A nanobody against 6-carboxy-5,6,7,8-tetrahydropterin synthase

The starting design was a 124-residue nanobody that laid all three CDRs across several helices and a strand of bacterial 6-carboxy-5,6,7,8-tetrahydropterin synthase.

Target: MLTCIKEYKDIPFAHRQYRHEGHCAFIHGHNWNIKITFKAATLDQSGFVMDFGKLKPIRNWIDHHLDHACLLSSNDPLLDTLLAFNQQHHVFKLLVLEDVSCEGLAQHLWQVFSSILQQETGGRVAIHSIEVFENKSNAVVFTPQGVQG

Starting nanobody: QVQLVESGGGLVQAGDSLTLSCAASGRYLKFYSFGWFRQHPGKEREFVASISSSGDLTYYADSVKGRFTISRDDVKNMVYLQMNSLKPEDTAVYYCAAAVGVFISSNPESYKYWGQGTQVTVSS

Backbone model:
Amino acid sequence: MLTCIKEYKDIPFAHRQYRHEGHCAFIHGHNWNIKITFKAATLDQSGFVMDFGKLKPIRNWIDHHLDHACLLSSNDPLLDTLLAFNQQHHVFKLLVLEDVSCEGLAQHLWQVFSSILQQETGGRVAIHSIEVFENKSNAVVFTPQGVQG
Amino acid sequence: QVQLVESGGGLVQAGDSLTLSCAASGRYLKFYSFGWFRQHPGKEREFVASISSSGDLTYYADSVKGRFTISRDDVKNMVYLQMNSLKPEDTAVYYCAAAVGVFISSNPESYKYWGQGTQVTVSS
């Protein structure tokens, strides 16, 4: 099993962790990094684990949905108020997920990027792990359990 | 809470076209991504098509690519599966599925809400 790594650095977006006690319940942002570790049992015709030239769909997804976004949870009790405000004033680039913590985002990114890889590589390349860094020191690593589809 | 109700199934001849509809109800539906799955008699549920909440990402199983088209109407809260050039192998119960987020996925575990299904039967 061979691996290779791609990191996307300095992606600005904000989130609100509504269940947190204290300051994390404010809308706040970071310059996030996302690191994808790819794995494959076989190399492609050019000898690569993952041809990085085929990663444009992942870059496009990040640019369209995360860059300068405000991530809100579908379970946030303030979501209705924030959506109504945004409908009138258009101040948020919104991404709504069930869980907008680092942990929830990492799992969501795994889901999205795994589907893109299936389309781009026919299933030859899988994701070994996704790491989401909210700063240089703090990250969540999502590693899918066992062998799954 | 999201509820999904499929309709539009029926008995058709091979080569015919059929449109399935999924009526979604609940809050924040424009932020949900949707999928169509199907279950052949005696088999596990299999992926058919998926559409992201943004509507700009779609994904199809190889067996339906070029014949089926998924689309959504966020004003009516409807998701459609246009099925052209139907084959007897397309006979199945078709399910609509949904979860919040911007994704496409062939994995049924990605979806939190499911409809009850609609039967499509394609006779030769």
């Amino acid at each position: 099993m061979l691996t290779c790594i791609k990191e996307y650095k300095d992606i600005p977006f904000a989130h609100r962790q509504y269940r947190h006690e204290g300051h994390c319940a404010f809308i706040h942002g970071h310059n996030w990094n996302i690191k994808i570790t790819f794995k494959a049992a076989t190399l492609d015709q050019s000898g690569f684990v993952m041809d990085f030239g085929k990663l444009k769909p992942i870059r496009n997804w990040i640019d369209h949905h995360l860059d300068h976004a405000c991530l809100l949870s579908s379970n946030d009790p303030l979501l209705d108020t924030l959506l109504a405000f945004n409908q009138q004033h258009h101040v948020f680039k919104l991404l709504v997920l069930e869980d907008v913590s680092c942990e929830g985002l990492a799992q969501h990114l795994w889901q999205v990027f795994s589907s893109i890889l299936q389309q781009e590589t026919g299933g030859r390349v899988a994701i070994h792990s996704i790491e989401v860094f909210e700063n240089k020191s703090n990250a969540v690593v999502f590693t899918p359990q066992g062998v799954q589809g | 809470q999201v509820q999904l109700v499929e309709s539009g199934g029926g008995l058709v001849q091979a080569g015919d076209s059929l449109t399935l509809s999924c009526a979604a109800s609940g809050r924040y539906l424009k932020f949900y991504s949707f999928g169509w799955f199907r279950q052949h008699p005696g088999k596990e549920r299999e992926f058919v098509a998926s559409i992201s909440s943004s509507g700009d990402l779609t994904y199809y199983a190889d067996s339906v690519k070029g014949r089926f088209t998924i689309s959504r109407d966020d004003v009516k809260n409807m998701v459609y599966l246009q099925m052209n050039s139907l084959k007897p192998e397309d006979t199945a119960v078709y399910y609509c599925a949904a979860a919040v987020g911007v994704f496409i996925s062939s994995n049924p575990e990605s979806y939190k809400y499911w409809g009850q299904g609609t039967q499509v039967t394609v006779s030769s």

Every structure and binding outcome here was predicted by computer, not measured. Numbering is sequential along each chain and follows no antibody scheme.

In CDR1, Arg27 formed a salt bridge with target Asp80, while Tyr28 and Phe31 covered target Leu79, Leu83 and Val96. In CDR2, Thr58 and Tyr59 met the target helix carrying Gln118 and Gln119. CDR3 placed Val100 along the target strand, Val102 against target Trp61, His65 and Leu95, and Phe103 on target His108.

1. The first mutant combined Y59L, V100L and V102Y. Tyr59 had touched target Gln118 and Gln119, Val100 target Ser74 and Val96 through Glu98, and Val102 the target's Trp61 patch. Against the start, the prediction was a gain in affinity. The nanobody shifted, Leu59 and Leu100 kept only some of the old contacts, and Tyr102 reached target Trp61, Val112 and Ile116. Its ring may have covered this hydrophobic surface better, though no mutation was isolated. All three were carried forward in the running best.

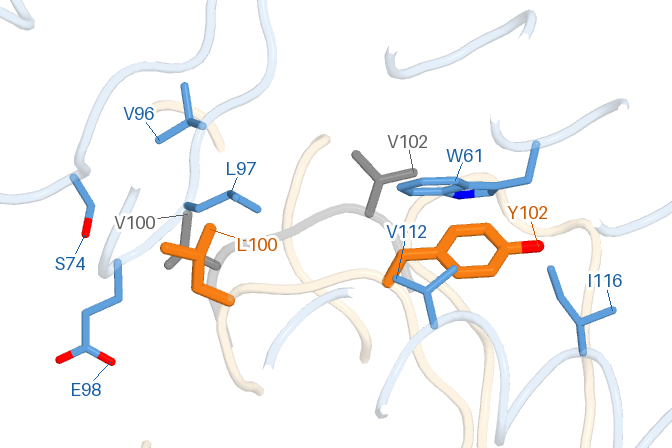
V102Y and V100L, with old side chains gray, new ones orange, and target residues including Trp61, Leu97 and Val112 blue. The close-ups each come from a single predicted structure, whose polar contacts are dashed; a bond that most other predictions lack is treated as absent in the text.

2. Next came Y28I, L59Y and F103T. Tyr28 had hydrogen-bonded to the backbone of target Ser74 and lain against Leu79 and Val96, while Leu59 touched target Gln118 and Phe103 target Gln111. Set against the running best, predicted binding was far inferior. No reliable pose emerged, so the loss of two aromatic rings was only a plausible cause.

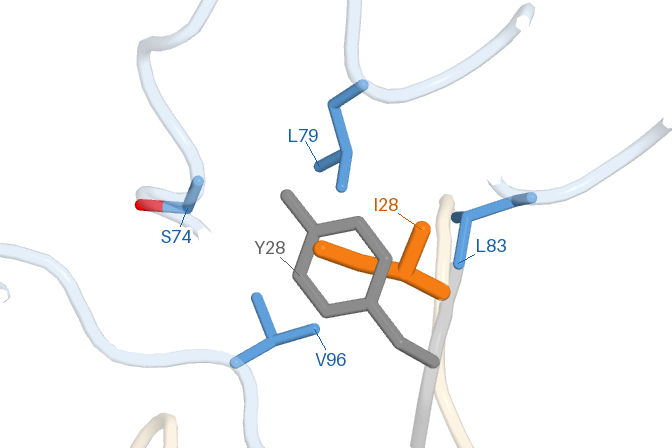
Y28I beside target Ser74, Leu79, Leu83 and Val96.

3. L57T, T58L and F103T altered CDR2 and CDR3. Leu57 had rested on target Ser115, Ile116 and Gln119, the Thr58 backbone had bonded to that glutamine, and Phe103 had met target Gln111. This mutant lost heavily on predicted affinity and could not be placed with confidence. Threonines at 57 and 103 perhaps offered the helix too little nonpolar surface.

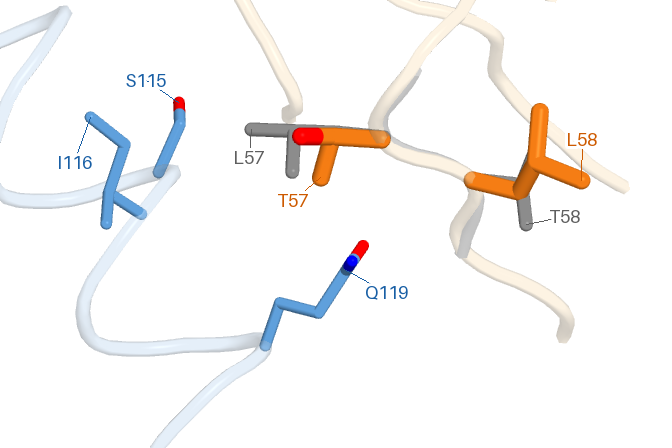
L57T and T58L, laid onto the earlier pose, with target Ser115, Ile116 and Gln119.

4. Y28H, L57Y and Y102I touched every loop. Tyr28 had sat by target Ser74 and Leu79, Leu57 by target Ile116, and Tyr102 between target Trp61 and Val112. The computed verdict was sharply reduced binding. With no trustworthy pose, the contacts could not explain why.

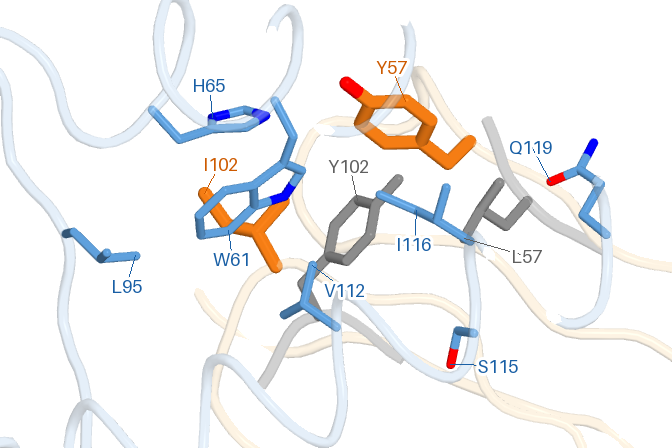
Y102I and L57Y near target Trp61, Val112, Ile116 and Gln119.

5. F31W, L57D and L59N replaced side chains lying on target Leu94 through Val96, Ile116 and Gln118, respectively. The prediction was a large loss in affinity. In a shifted pose, Trp31 reached target Leu83 and Asn59 hydrogen-bonded to target Gln119, but Asp57 found no steady partner and Thr58 lost its backbone bond. A carboxylate probably made a poor substitute for leucine beside a hydrophobic residue.

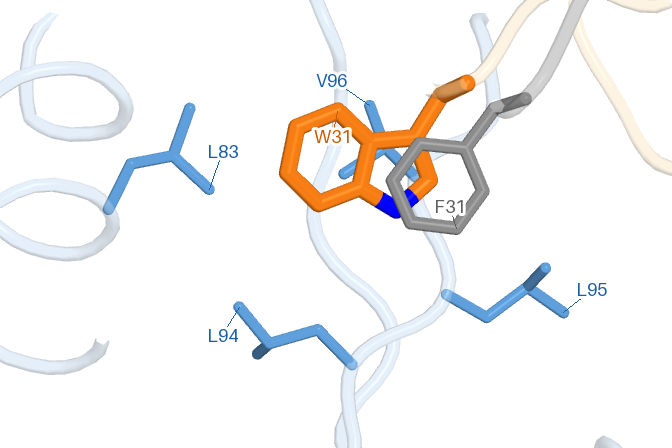
F31W with target Leu83, Leu94, Leu95 and Val96.

6. F31L, S54Y and F103S followed. Phe31 had covered the target strand, Ser54 had hydrogen-bonded to target His65, and Phe103 had touched target Gln111. Modelled binding was about level with the running best, which was retained. Leu31 met target Leu83 and Val96, Tyr54 bonded to target His64, and Ser103 to target His108. These contacts may have offset the Arg27 salt bridge, lost as the nanobody moved.

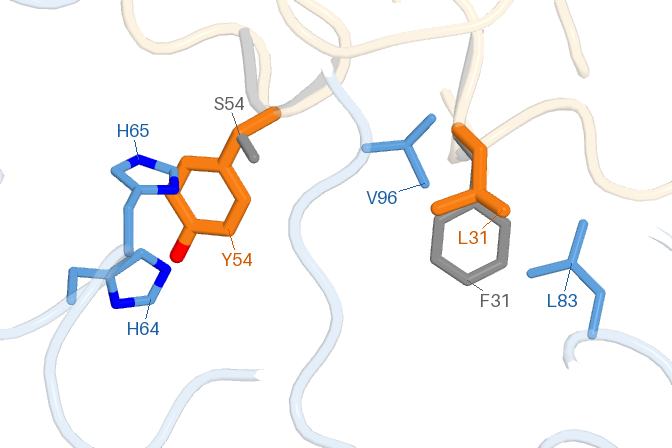
F31L and S54Y, with the old binder laid onto the new pose, near target His64, His65, Leu83 and Val96.

7. Y28W, F31P and L57F changed residues resting on target Leu79, the Leu94 to Val96 stretch and Ile116, respectively. Against the running best, the mutant lost badly on predicted affinity. It had no dependable pose; proline may have distorted CDR1, or the larger rings may have crowded the interface.

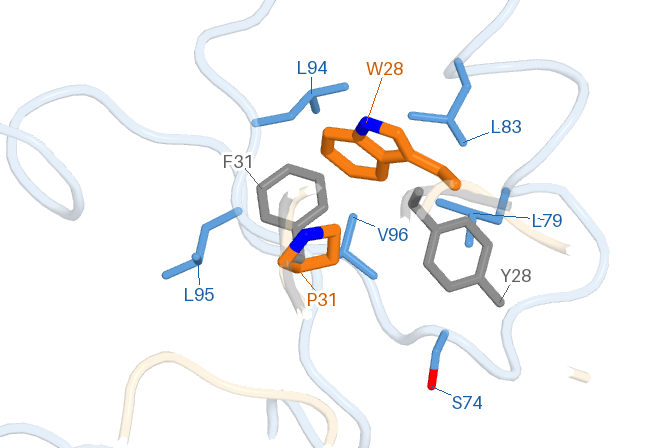
Y28W and F31P, laid onto the earlier pose, with target Ser74, Leu79, Leu83 and Leu94 through Val96.

8. L57Y was paired with Y102V, restoring the original valine. Leu57 and Tyr102 had both touched target Ile116, the tyrosine also reaching target Trp61 and Val112. The verdict was reduced binding in the prediction. Tyr57 lay on target Trp61 and His65, and Val102 returned to much of its starting environment. Withdrawing both from target Ile116 could have accounted for the decline.

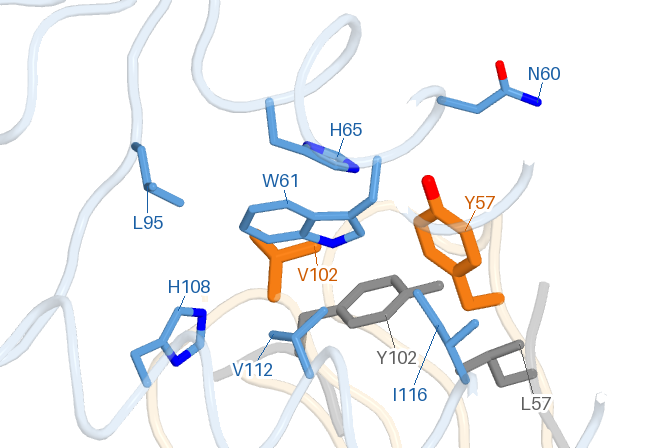
Y102V and L57Y among target Trp61, His65, Leu95, Val112 and Ile116.

9. F31P, S54G and F103Y altered the contacts with the target's strand, His65 and Gln111, respectively. Computed affinity fell steeply, and no convincing pose was found. Both mutants with Pro31 fared this way, consistent with a strained loop, although each carried other mutations.

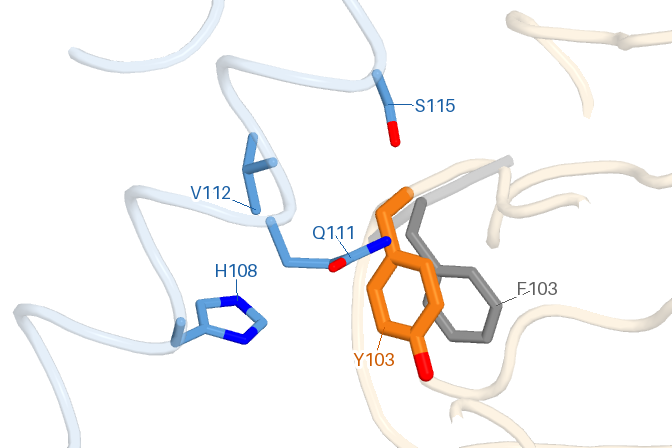
F103Y beside target His108, Gln111, Val112 and Ser115.

10. F31Y came with S110T. Phe31 had lain along target Leu94 through Val96, whereas Ser110 in CDR3 had no lasting target contact. Set against the running best, predicted binding was superior, and both mutations were kept. Tyr31 settled on target Leu83 and Leu94, and Thr110 still had no steady partner. As the pose shifted, Tyr28 gained target Leu83, Asp56 bonded to target His65, and Leu57 reached target Val112. The benefit may have come from this reseating as a whole.

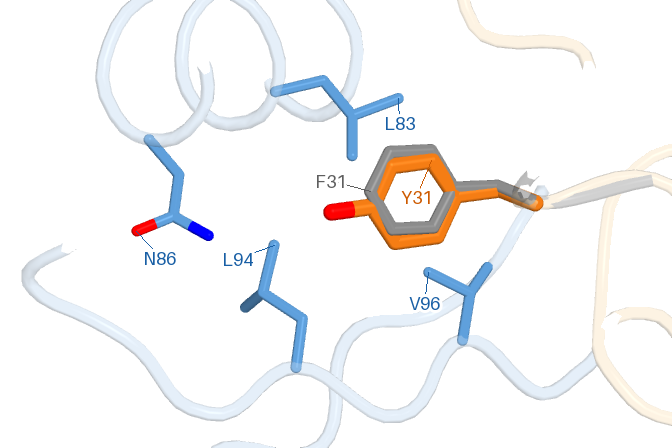
F31Y, with the old binder laid onto the new pose, near target Leu83, Asn86, Leu94 and Val96.

11. Y31F and S52N removed the hydroxyl from the ring on target Leu83 and Leu94 and enlarged a CDR2 serine with no stable target contact. The mutant lost to the new running best by a wide margin on predicted affinity. Its placement was too uncertain to show whether the missing hydroxyl or a disturbed CDR2 was responsible.

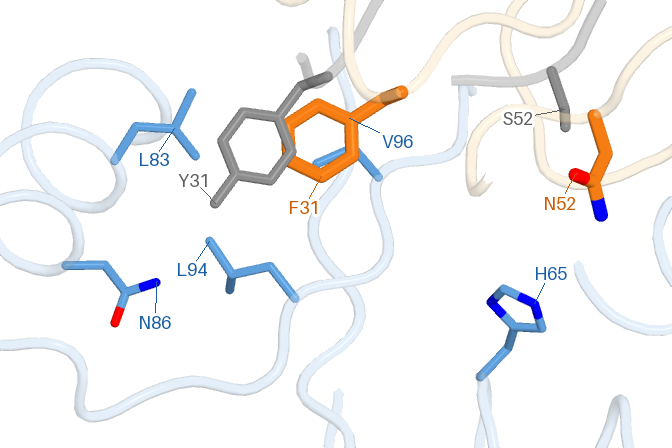
Y31F and S52N with target His65, Leu83, Leu94 and Val96.

12. D56Y, Y102N and F103D came together. Asp56 had bonded to target His65, and Phe103 had grazed target His108. Tyr102 by now hydrogen-bonded to target Trp61 and nestled among target His65, Leu95, Leu97 and His108. The computed verdict was much weaker binding. Tyr56 met target Trp61, and Asp103 bonded to the backbone of target Glu98. Asn102 kept a backbone bond to target Val96 and bonded to His108, but covered less of the pocket. The new polar contacts apparently could not replace the lost packing.

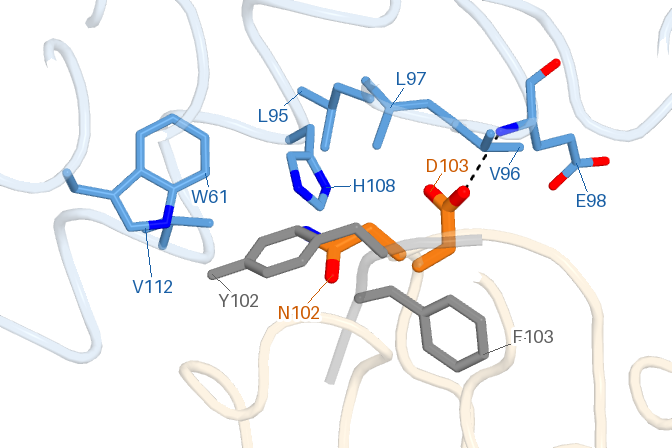
Y102N and F103D near target Trp61, Leu95, Val96, Glu98 and His108.

13. Y31F, D56L and I104T changed the ring on target Leu83 and Leu94, the partner of target His65, and an isoleucine whose backbone bonded to target Gln111. The prediction was a large drop in affinity. Phe31 added target Val96, Leu56 touched target His64, and Thr104 bonded to target Ser115. Losing the His65 bond may have mattered, as may Leu100 leaving target Ser74 and Leu79.

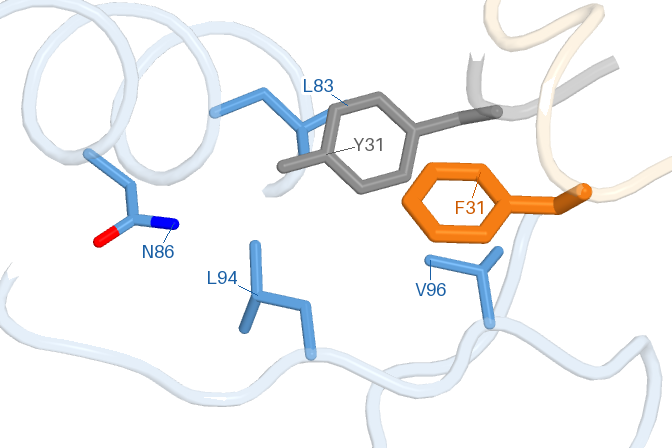
Y31F beside target Leu83, Asn86, Leu94 and Val96.

14. L59Y and L100V restored two starting residues. Leu59 no longer touched the target consistently, while Leu100 rested on target Ser74 and Leu79. Modelled binding was essentially indistinguishable from the running best, which stayed. Val100 kept the same partners and Tyr59 found none. This hinted that V102Y had driven the first mutant's gain, although the pose had since changed.

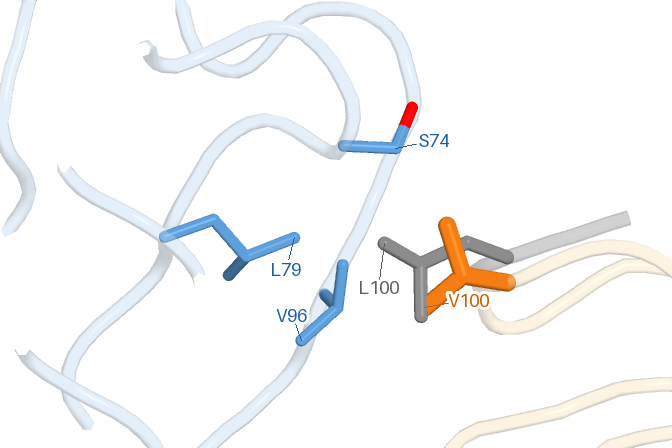
L100V with target Ser74, Leu79 and Val96.

15. Y28F, G101S and Y102E replaced a tyrosine on target Leu83 and Ala84, a glycine brushing target Val96, and the ring in the target's Trp61 pocket. The mutant lost heavily on expected affinity. Phe28 spread further along its helix and Ser101 only skimmed the strand. Glu102 kept the backbone bond but lost target Trp61, Leu97 and His108. A charge in that largely hydrophobic pocket seemed the likeliest cost.

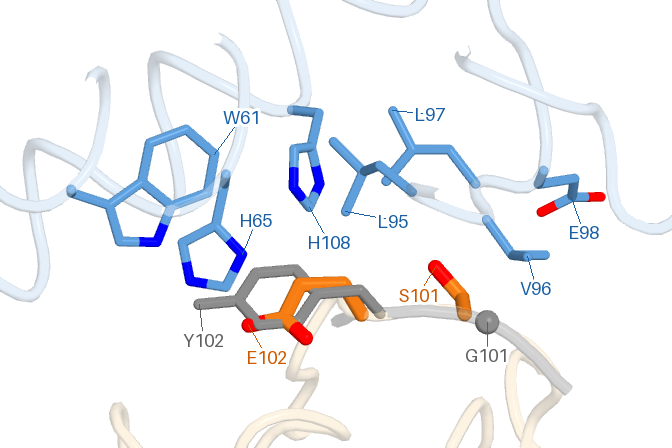
Y102E and G101S among target Trp61, His65, Leu95, Val96, Leu97 and His108.

The best design overall was mutant 10, carrying F31Y, Y59L, V100L, V102Y and S110T. Its predicted binding was far better than the start's, with moderate confidence in the modelled interface.

Final nanobody: QVQLVESGGGLVQAGDSLTLSCAASGRYLKYYSFGWFRQHPGKEREFVASISSSGDLTLYADSVKGRFTISRDDVKNMVYLQMNSLKPEDTAVYYCAAALGYFISSNPETYKYWGQGTQVTVSS

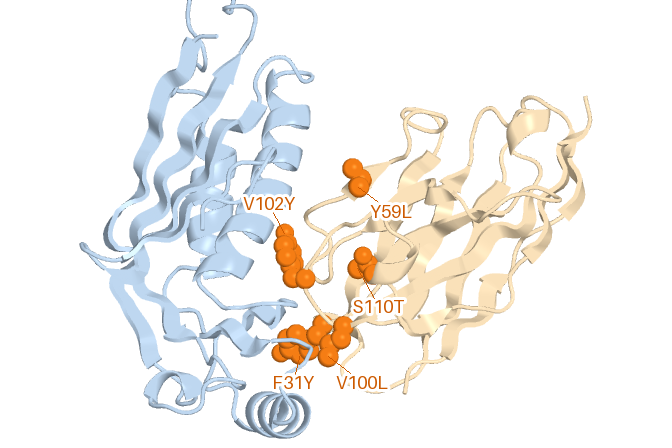
The final complex, with the target pale blue, the binder pale orange, and side chains that differ from the start as orange spheres.

The predictions favored a tyrosine at binder position 102, filling the target pocket of Trp61, His65, Leu95, Leu97 and His108 while its backbone paired with target Val96. In CDR1 they favored Tyr28 and Tyr31 around target Leu83, with Arg27 facing target Asp80. In CDR2 they favored a hydrogen-bonding Asp56 by target His65 and an aliphatic Leu57 on target Val112. Binder position 100 accepted leucine or valine, and 59 leucine or tyrosine.

The changes to avoid, by these predictions, were smaller or charged residues at binder position 102, polar or aromatic ones at 57, and proline at 31. Both mutants returning Tyr31 to phenylalanine also fell far behind. Since every mutant carried several mutations, each of these preferences remained an inference.